Q: The target is the tRNA threonylcarbamoyladenosine biosynthesis protein TsaE from Rhodospirillales.

Target sequence: MPYSLDLNSPEQTARLARLCATLCRPGDCIALEGPMGAGKTVFARAFLRALCGDEGLDVPSPTFAFVQPYDSPQGPVHHYDLWRLGDPEGLWELGWDEALDGITLVEWPDKAGDALPEGALAVRLAVLENEGRRATLEGWTRSRCGQLWNLWQQAIPTPQQGERP

Starting minibinder sequence: MRLSEEELNIIVTALAYYAMENPGVRPSWWRAQDILDRLEAAEEAGDPDYEEERERAAEEIVEIYRRVAREHGPSRRLPEELRRLLR

Predicted structure:
Amino acid sequence: MPYSLDLNSPEQTARLARLCATLCRPGDCIALEGPMGAGKTVFARAFLRALCGDEGLDVPSPTFAFVQPYDSPQGPVHHYDLWRLGDPEGLWELGWDEALDGITLVEWPDKAGDALPEGALAVRLAVLENEGRRATLEGWTRSRCGQLWNLWQQAIPTPQQGERP
Amino acid sequence: MRLSEEELNIIVTALAYYAMENPGVRPSWWRAQDILDRLEAAEEAGDPDYEEERERAAEEIVEIYRRVAREHGPSRRLPEELRRLLR
Repeated sequence: MPYSLDLNSPEQTARLARLCATLCRPGDCIALEGPMGAGKTVFARAFLRALCGDEGLDVPSPTFAFVQPYDSPQGPVHHYDLWRLGDPEGLWELGWDEALDGITLVEWPDKAGDALPEGALAVRLAVLENEGRRATLEGWTRSRCGQLWNLWQQAIPTPQQGERP
Repeated sequence: MRLSEEELNIIVTALAYYAMENPGVRPSWWRAQDILDRLEAAEEAGDPDYEEERERAAEEIVEIYRRVAREHGPSRRLPEELRRLLR
């Protein structure tokens, strides 16, 4: 069941990314979707900095390199941008099978076709008319998405005690 | 003990918070999450033993939480009523 979050600033996009990083473990794939300008770069930077424990980490765009590897306390992390990928067979030349043993962040995931792991968390960023953003989250189990939702609610002013969704 | 699915998720979320501050808790948090994932799979499969599995899962998750809380102090992330129940 998908979750939907309104993101009223780039700081909230970064916060969502850090919560996703908090909940990741080896084998997880984040499939980052959205049009240009939707906040994917903000998300990717915050996500990778959080995973690697380094707020000063350079996060270059992998648009032309296709993949950028990182080391984290939880093992290898790979940031893929598949926009320029012509054929999904090219993924194996980029180390895809080994990368999926660790944590992956994948931009333009539709280009991966069936090679995208079934348990990937889809994070779809949309631009709203008020220039805000909306994230739709789908693909993790109900309980994992529930954890993300619970963490998100605690960073925004807490709902009054006794109120439940 | 009878805990709702939401309450179990809140407990496992508290374990995530412990693991953020204390990396040594990460295996306990991951074990609790795996328990929830297996329970969700059993529900989706229509397992006739689902209610029994749910009760056992709740007991295991509570035991994991209590062990972590004994070492690191009770979670400030739990609603007060649930925190008192889990003492």

A: Every structure and outcome here is a computed prediction, and none has been confirmed by experiment.

Q: The first trial is E5->R, in binder helix 1, where the glutamate forms a salt bridge with target R142. Does this variant lose affinity?

A: Yes, it is predicted to lose affinity. The new arginine sits close to target R142, so attraction probably gives way to repulsion. The starting sequence remains the working design.

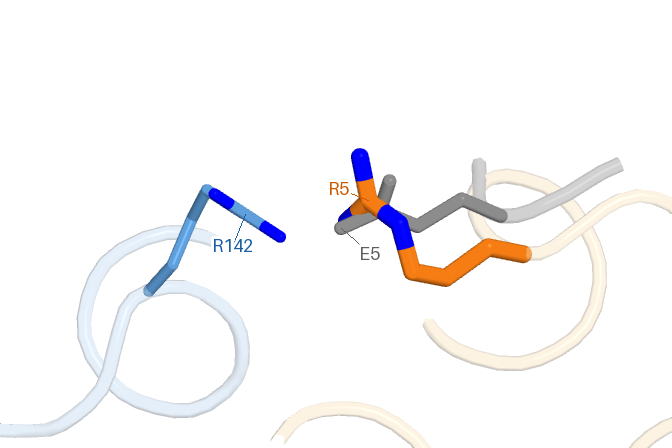
E5->R beside target R142, with the old side chain gray, the new one orange and target residues blue. Dashes in these pictures mark polar contacts in a single prediction; only those that persist from model to model count as bonds in the text.

Q: Next come Y17->A and E40->G. In helix 1, Y17 rests against target L151 and Q154, hydrogen bonding to the latter. In helix 2, E40 lies against target T141 and R142 and bonds to the backbone of R142 and S143. Does binding get worse or better?

A: Most likely neither, by prediction, so neither substitution is kept. A17 only grazes target L151, and G40 has no lasting contact. Binder R77 gains a hydrogen bond to target Q154, which may partly compensate.

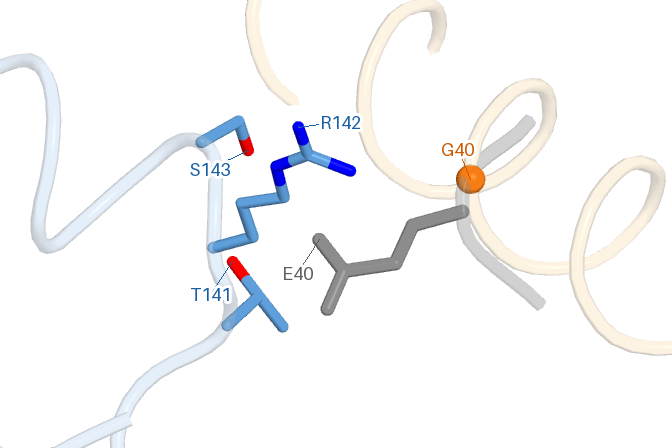
E40->G with target T141, R142 and S143.

Q: Binder A16 brushes target L23 and Q147, while binder D37 hydrogen bonds to target T141 and S143. If A16->Q and D37->A were made, would the binder lose grip?

A: Yes, its predicted grip would loosen. Q16 presses against target L23, A37 loses the aspartate's hydrogen bonds, and the binder shifts, its Q33 trading a bond to target S143 for one to R25. Added bulk, lost polar contacts or both could be responsible.

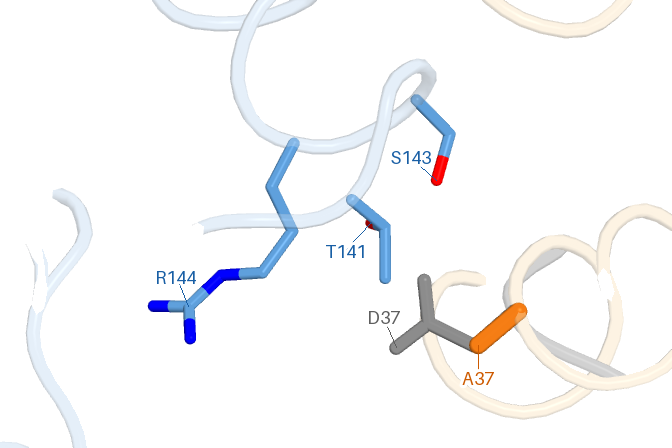
D37->A with target T141, S143 and R144.

Q: Binder N9 hydrogen bonds to target N150 and the backbone of S143 and Q147. Binder W30 lies against target R25 and P26. Suppose someone swapped in N9->Y and W30->E. Would that be an upgrade?

A: No, a large predicted downgrade. The binder cannot be placed reliably, so its new contacts are unknown. Tyrosine may be too bulky for the asparagine's site, and glutamate lacks tryptophan's broad ring, but their effects cannot be separated.

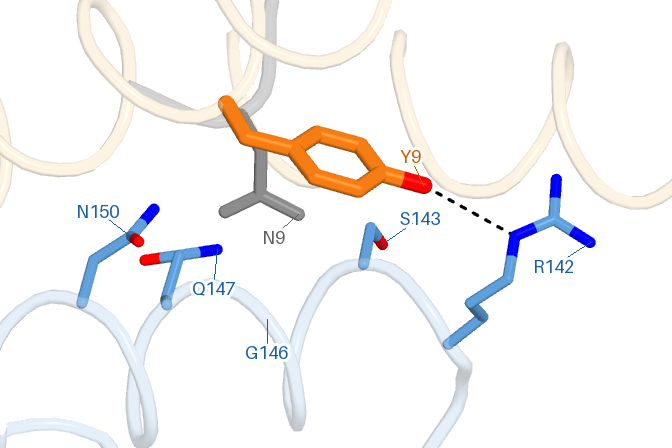
N9->Y with target R142, S143, G146, Q147 and N150.

Q: In binder helix 2, E43 makes a salt bridge with target R142. Does E43->P bring about stronger binding than the working design's?

A: No, modelled binding weakens. Proline makes no lasting target contact, and the binder shifts. The lost charge pair is a likely cause, and proline may also disturb the helix because it lacks a backbone amide hydrogen.

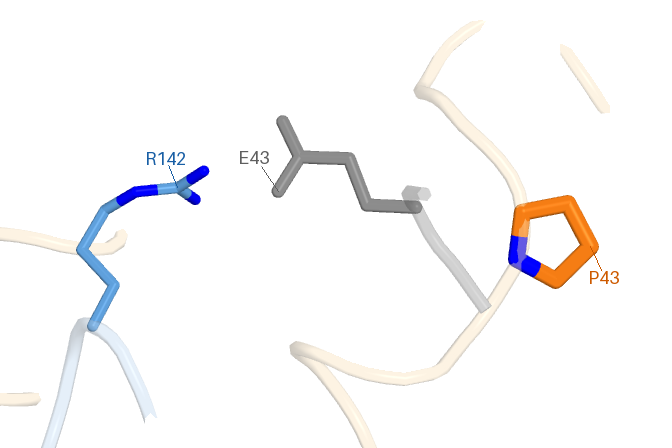
E43->P with target R142.

Q: Binder T13 touches target N150 and L151, hydrogen bonding to N150. Binder Q33 bonds to target S143 and Q147 and leans on R144. Does the variant with T13->A and Q33->M gain or lose affinity?

A: Neither; predicted affinity is conserved, and the working design stands. A13 meets target Q147 and L151, while M33 stays against target R144. The binder repositions, and its W30 and D37 form new bonds with target R25, perhaps offsetting the lost ones.

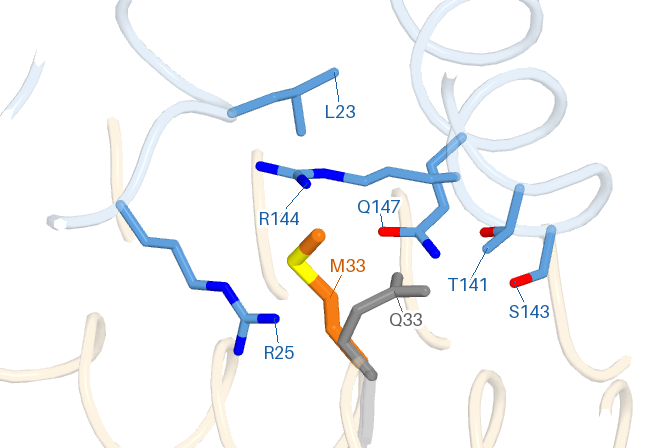
Q33->M with target L23, R25, T141, S143, R144 and Q147.

Q: E7, in binder helix 1, has no consistent contact with the target. Does the E7->D variant lose affinity?

A: No, computed affinity is preserved. Aspartate keeps the charge and likewise finds no partner, which probably explains the result. It is not carried forward.

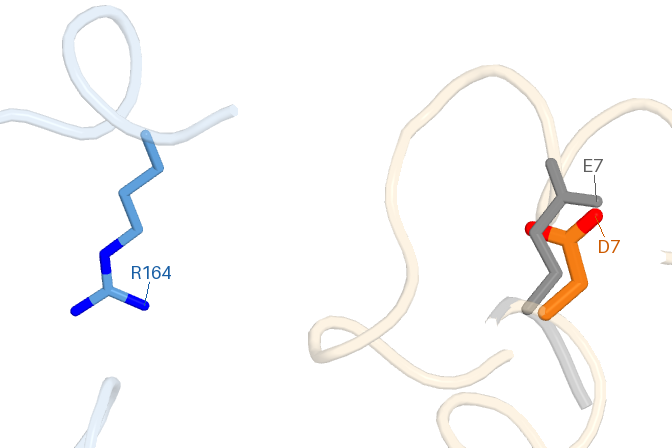
E7->D with target R164.

Q: Now E7->D comes with A16->E and Y17->F, all in helix 1. The alanine lightly touches target L23 and Q147, and the tyrosine contacts target L151 and Q154. Is binding worse or better?

A: Much worse, the prediction suggests, with no dependable binding position. E7->D was neutral alone, which points toward the other substitutions. A charged glutamate beside hydrophobic target L23 is a plausible problem, though this trial does not isolate it.

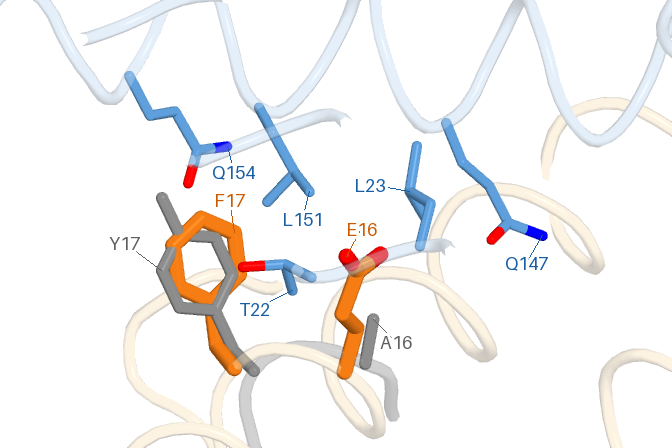
Y17->F and A16->E with target T22, L23, Q147, L151 and Q154.

Q: If E7->N were made, removing the charge from that unpartnered binder glutamate, would the design lose grip?

A: No, its expected grip stays the same, and E7 is retained. Asparagine also makes no regular contact, so charge here seems to matter little.

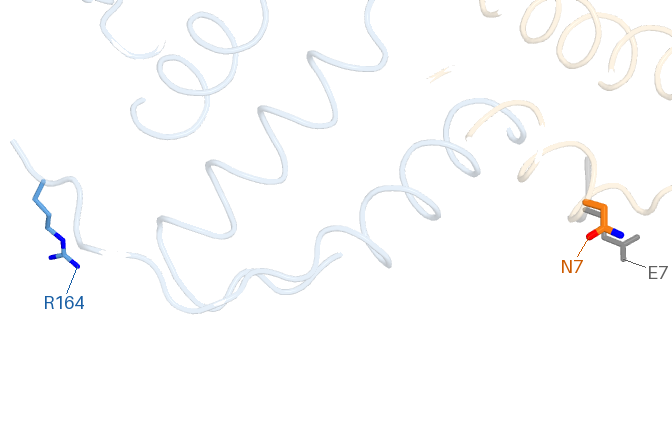
E7->N with target R164.

Q: Suppose someone swapped in D37->E and E44->D in helix 2. D37 hydrogen bonds to target T141 and S143, while E44 has no settled partner. Would that be an upgrade?

A: Yes, a predicted upgrade, and both enter the working design. E37 keeps the bond to target T141 and adds a salt bridge to R144, plausibly through its longer reach. Binder D44 and E40 gain salt bridges with target R142, and binder R26 bonds to the backbone of target C24. Better pairing with the target's arginines may explain the gain, but neither substitution can take sole credit.

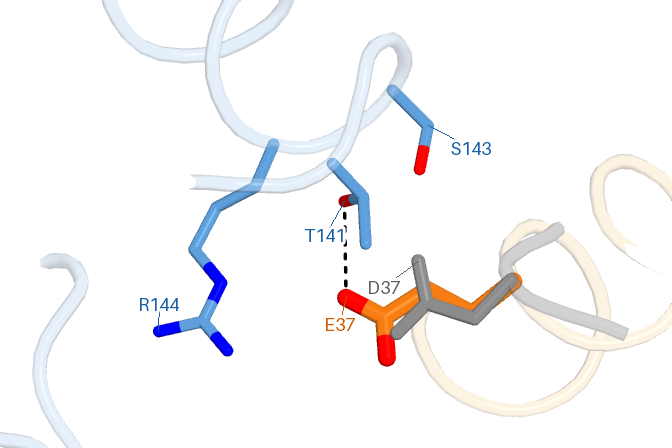
D37->E with target T141, S143 and R144.

Q: Besides that bond to target C24, binder R26 in helix 2 now touches and hydrogen bonds to target Q74. Does R26->Q bring about stronger binding?

A: No, predicted binding weakens. Glutamine still rests on target Q74 but makes neither hydrogen bond. The binder shifts, and its N9 and Y17 lose hydrogen bonds too, suggesting that arginine helps hold this particular arrangement.

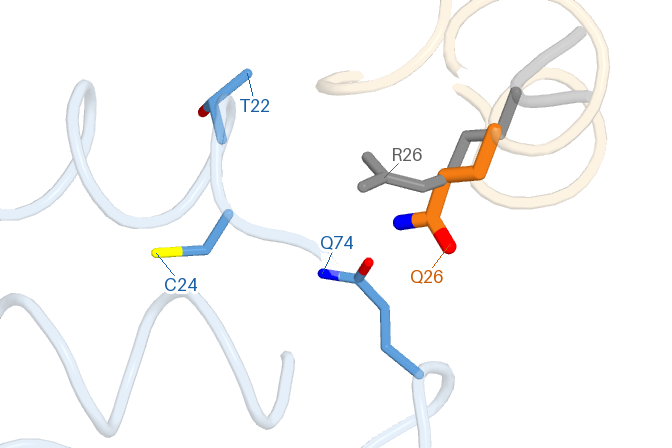
R26->Q with target T22, C24 and Q74.

Q: Binder A16 just reaches target Q147, and binder E37 engages target T141 and R144. Explain whether the variant with A16->G and E37->A gains or loses affinity against the working design.

A: It loses a great deal of predicted affinity. G16 has no lasting contact, A37 merely skims target S143, and the binder moves. Glycine may destabilize helix 1, while alanine removes a salt bridge and a hydrogen bond. Both trials with A37 fare badly, but both also alter position 16, so the blame is uncertain.

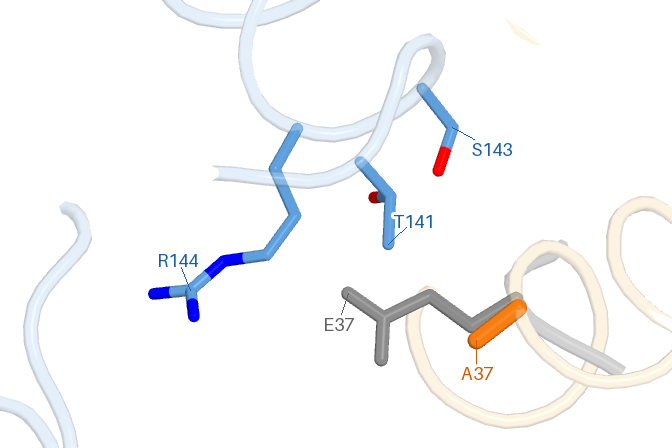
E37->A with target T141, S143 and R144.

Q: Binder E40 and E43 both form salt bridges with target R142, and E40 also hydrogen bonds to target R142 and S143. Does the variant with E40->K and E43->D lose affinity?

A: Yes, computed affinity falls sharply, and no trustworthy complex emerges. Lysine may be repelled by target R142, and the shorter aspartate may reach it poorly. Glycine at binder position 40 was tolerated in an earlier pair, so reversing the charge may cost more than removing it.

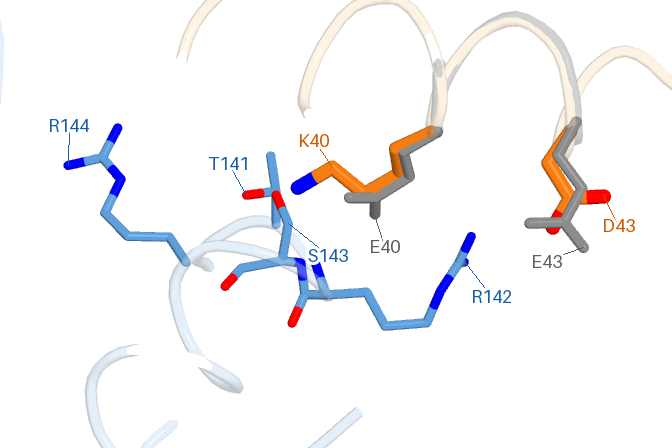
E40->K and E43->D, laid onto the earlier design's pose, with target T141, R142, S143 and R144.

Q: W29, in binder helix 2, sits against target L23 and hydrogen bonds to Q147. Does binding get worse or better with W29->L?

A: Far better, according to the prediction, and L29 joins the working design. Leucine only brushes target T22, so its own contacts do not explain the gain. Binder N9 and V12 gain contacts with target Q147, although N9 loses its bond to target N150 and binder R26 its bonds to target C24 and Q74. Removing the bulky ring may let the helices settle more comfortably.

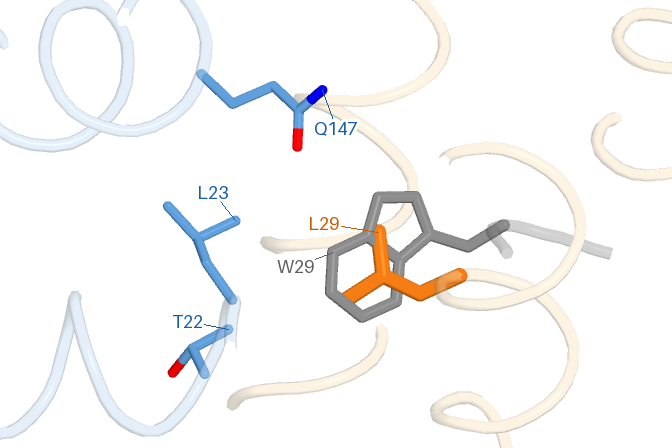
W29->L with target T22, L23 and Q147.

Q: Binder Y17 now lies against target L151 and Q154 without a hydrogen bond. If Y17->F were made alone, would the binder lose grip?

A: No, its modelled grip stays about the same, so the working design is unchanged. Phenylalanine keeps both contacts and adds target I156, suggesting the hydroxyl is dispensable. Binder E7 and I10 reach target P159, but binder T13 loses contacts, perhaps cancelling any benefit.

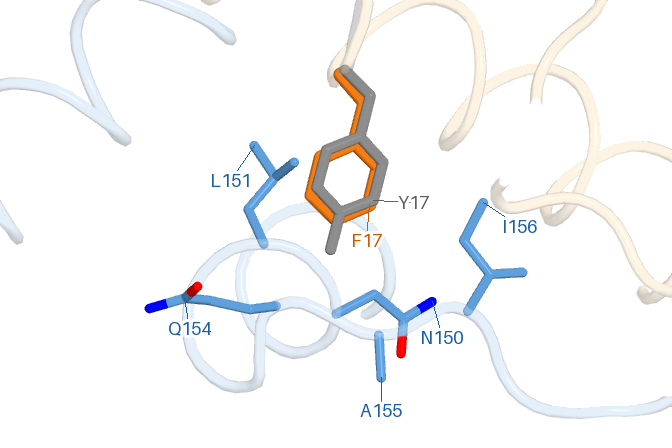
Y17->F, with the old binder laid onto the new pose, and target N150, L151, Q154, A155 and I156.

Q: M20, in binder helix 1, nestles against target L19 and T22. Would swapping in M20->L be an upgrade?

A: No, more of a wash in the prediction, and it is not adopted. Leucine touches target T22 and L151. Binder Y17 and R26 gain hydrogen bonds while V12 and T13 lose contacts. Either hydrophobic side chain seems to suit this patch.

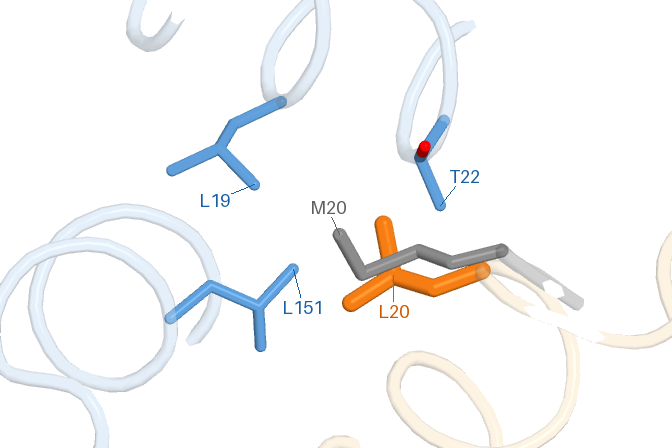
M20->L with target L19, T22 and L151.

Q: Now Y17->F and M20->L come together with R26->H. The tyrosine touches target L151 and Q154, and the methionine target L19 and T22. The arginine rests on target T22 and Q74 and bonds to the backbone of A21. Does this combination bring about stronger binding?

A: Yes, stronger binding is predicted, and all three are kept. F17 contacts target N150, L151, Q154 and I156, L20 covers target L19 and T22, and H26 rests on target Q74. Binder I10 and T13 also meet target I156, so broader nonpolar packing may help. Y17->F and M20->L were each neutral alone, but R26->H is never isolated, so the gain could come from histidine or from the combination.

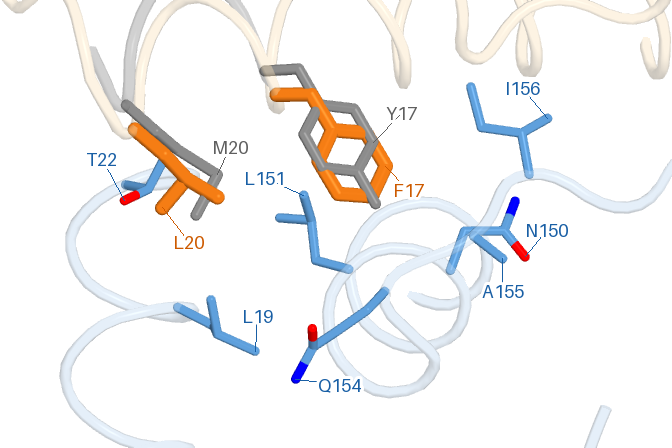
Y17->F and M20->L with target L19, T22, N150, L151, Q154, A155 and I156.

Q: Which design is best overall?

A: The one carrying Y17->F, M20->L, R26->H, W29->L, D37->E and E44->D. Its interface is modelled with confidence, and its predicted binding is far better than the starting design's.

Final sequence: MRLSEEELNIIVTALAFYALENPGVHPSLWRAQDILERLEAAEDAGDPDYEEERERAAEEIVEIYRRVAREHGPSRRLPEELRRLLR

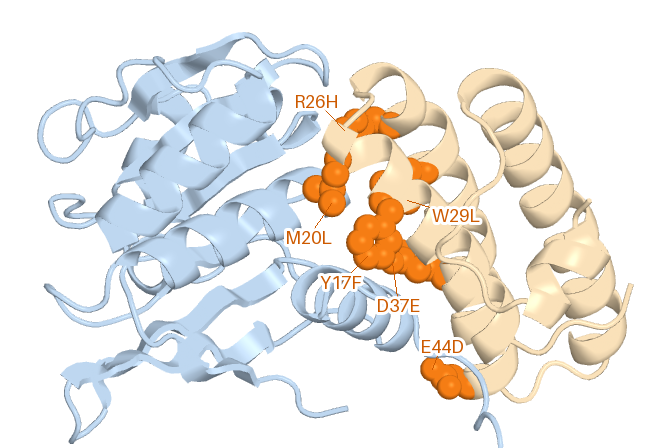
The whole final complex, with the target pale blue, the binder pale orange and side chains that differ from the start as orange spheres.

Q: What does this target want from a binder?

A: The predictions favor an acidic face toward the target's arginines: binder E5, E43 and D44 pair with target R142, and binder E37 with target R25 and R144. Polar side chains at binder N9, Q33 and E40 supply hydrogen bonds around target S143 and Q147, though positions 33 and 40 tolerate some change.

They also favor nonpolar packing along helix 1, with binder I10, A16, F17 and L20 covering target L19, T22, L151 and I156. On helix 2, leucine is much preferred to tryptophan at 29, the clearest gain from one substitution, while the rings of H26 and W30 lie against target Q74, with W30 also covering target R25 and P26.

The predictions argue against positive charge near target R142, proline at binder position 43 and glutamine at 26. Less certainly, since these changes only come in combinations, they discourage tyrosine at 9, glutamate at 30, alanine at 37 and replacing the small alanine at 16.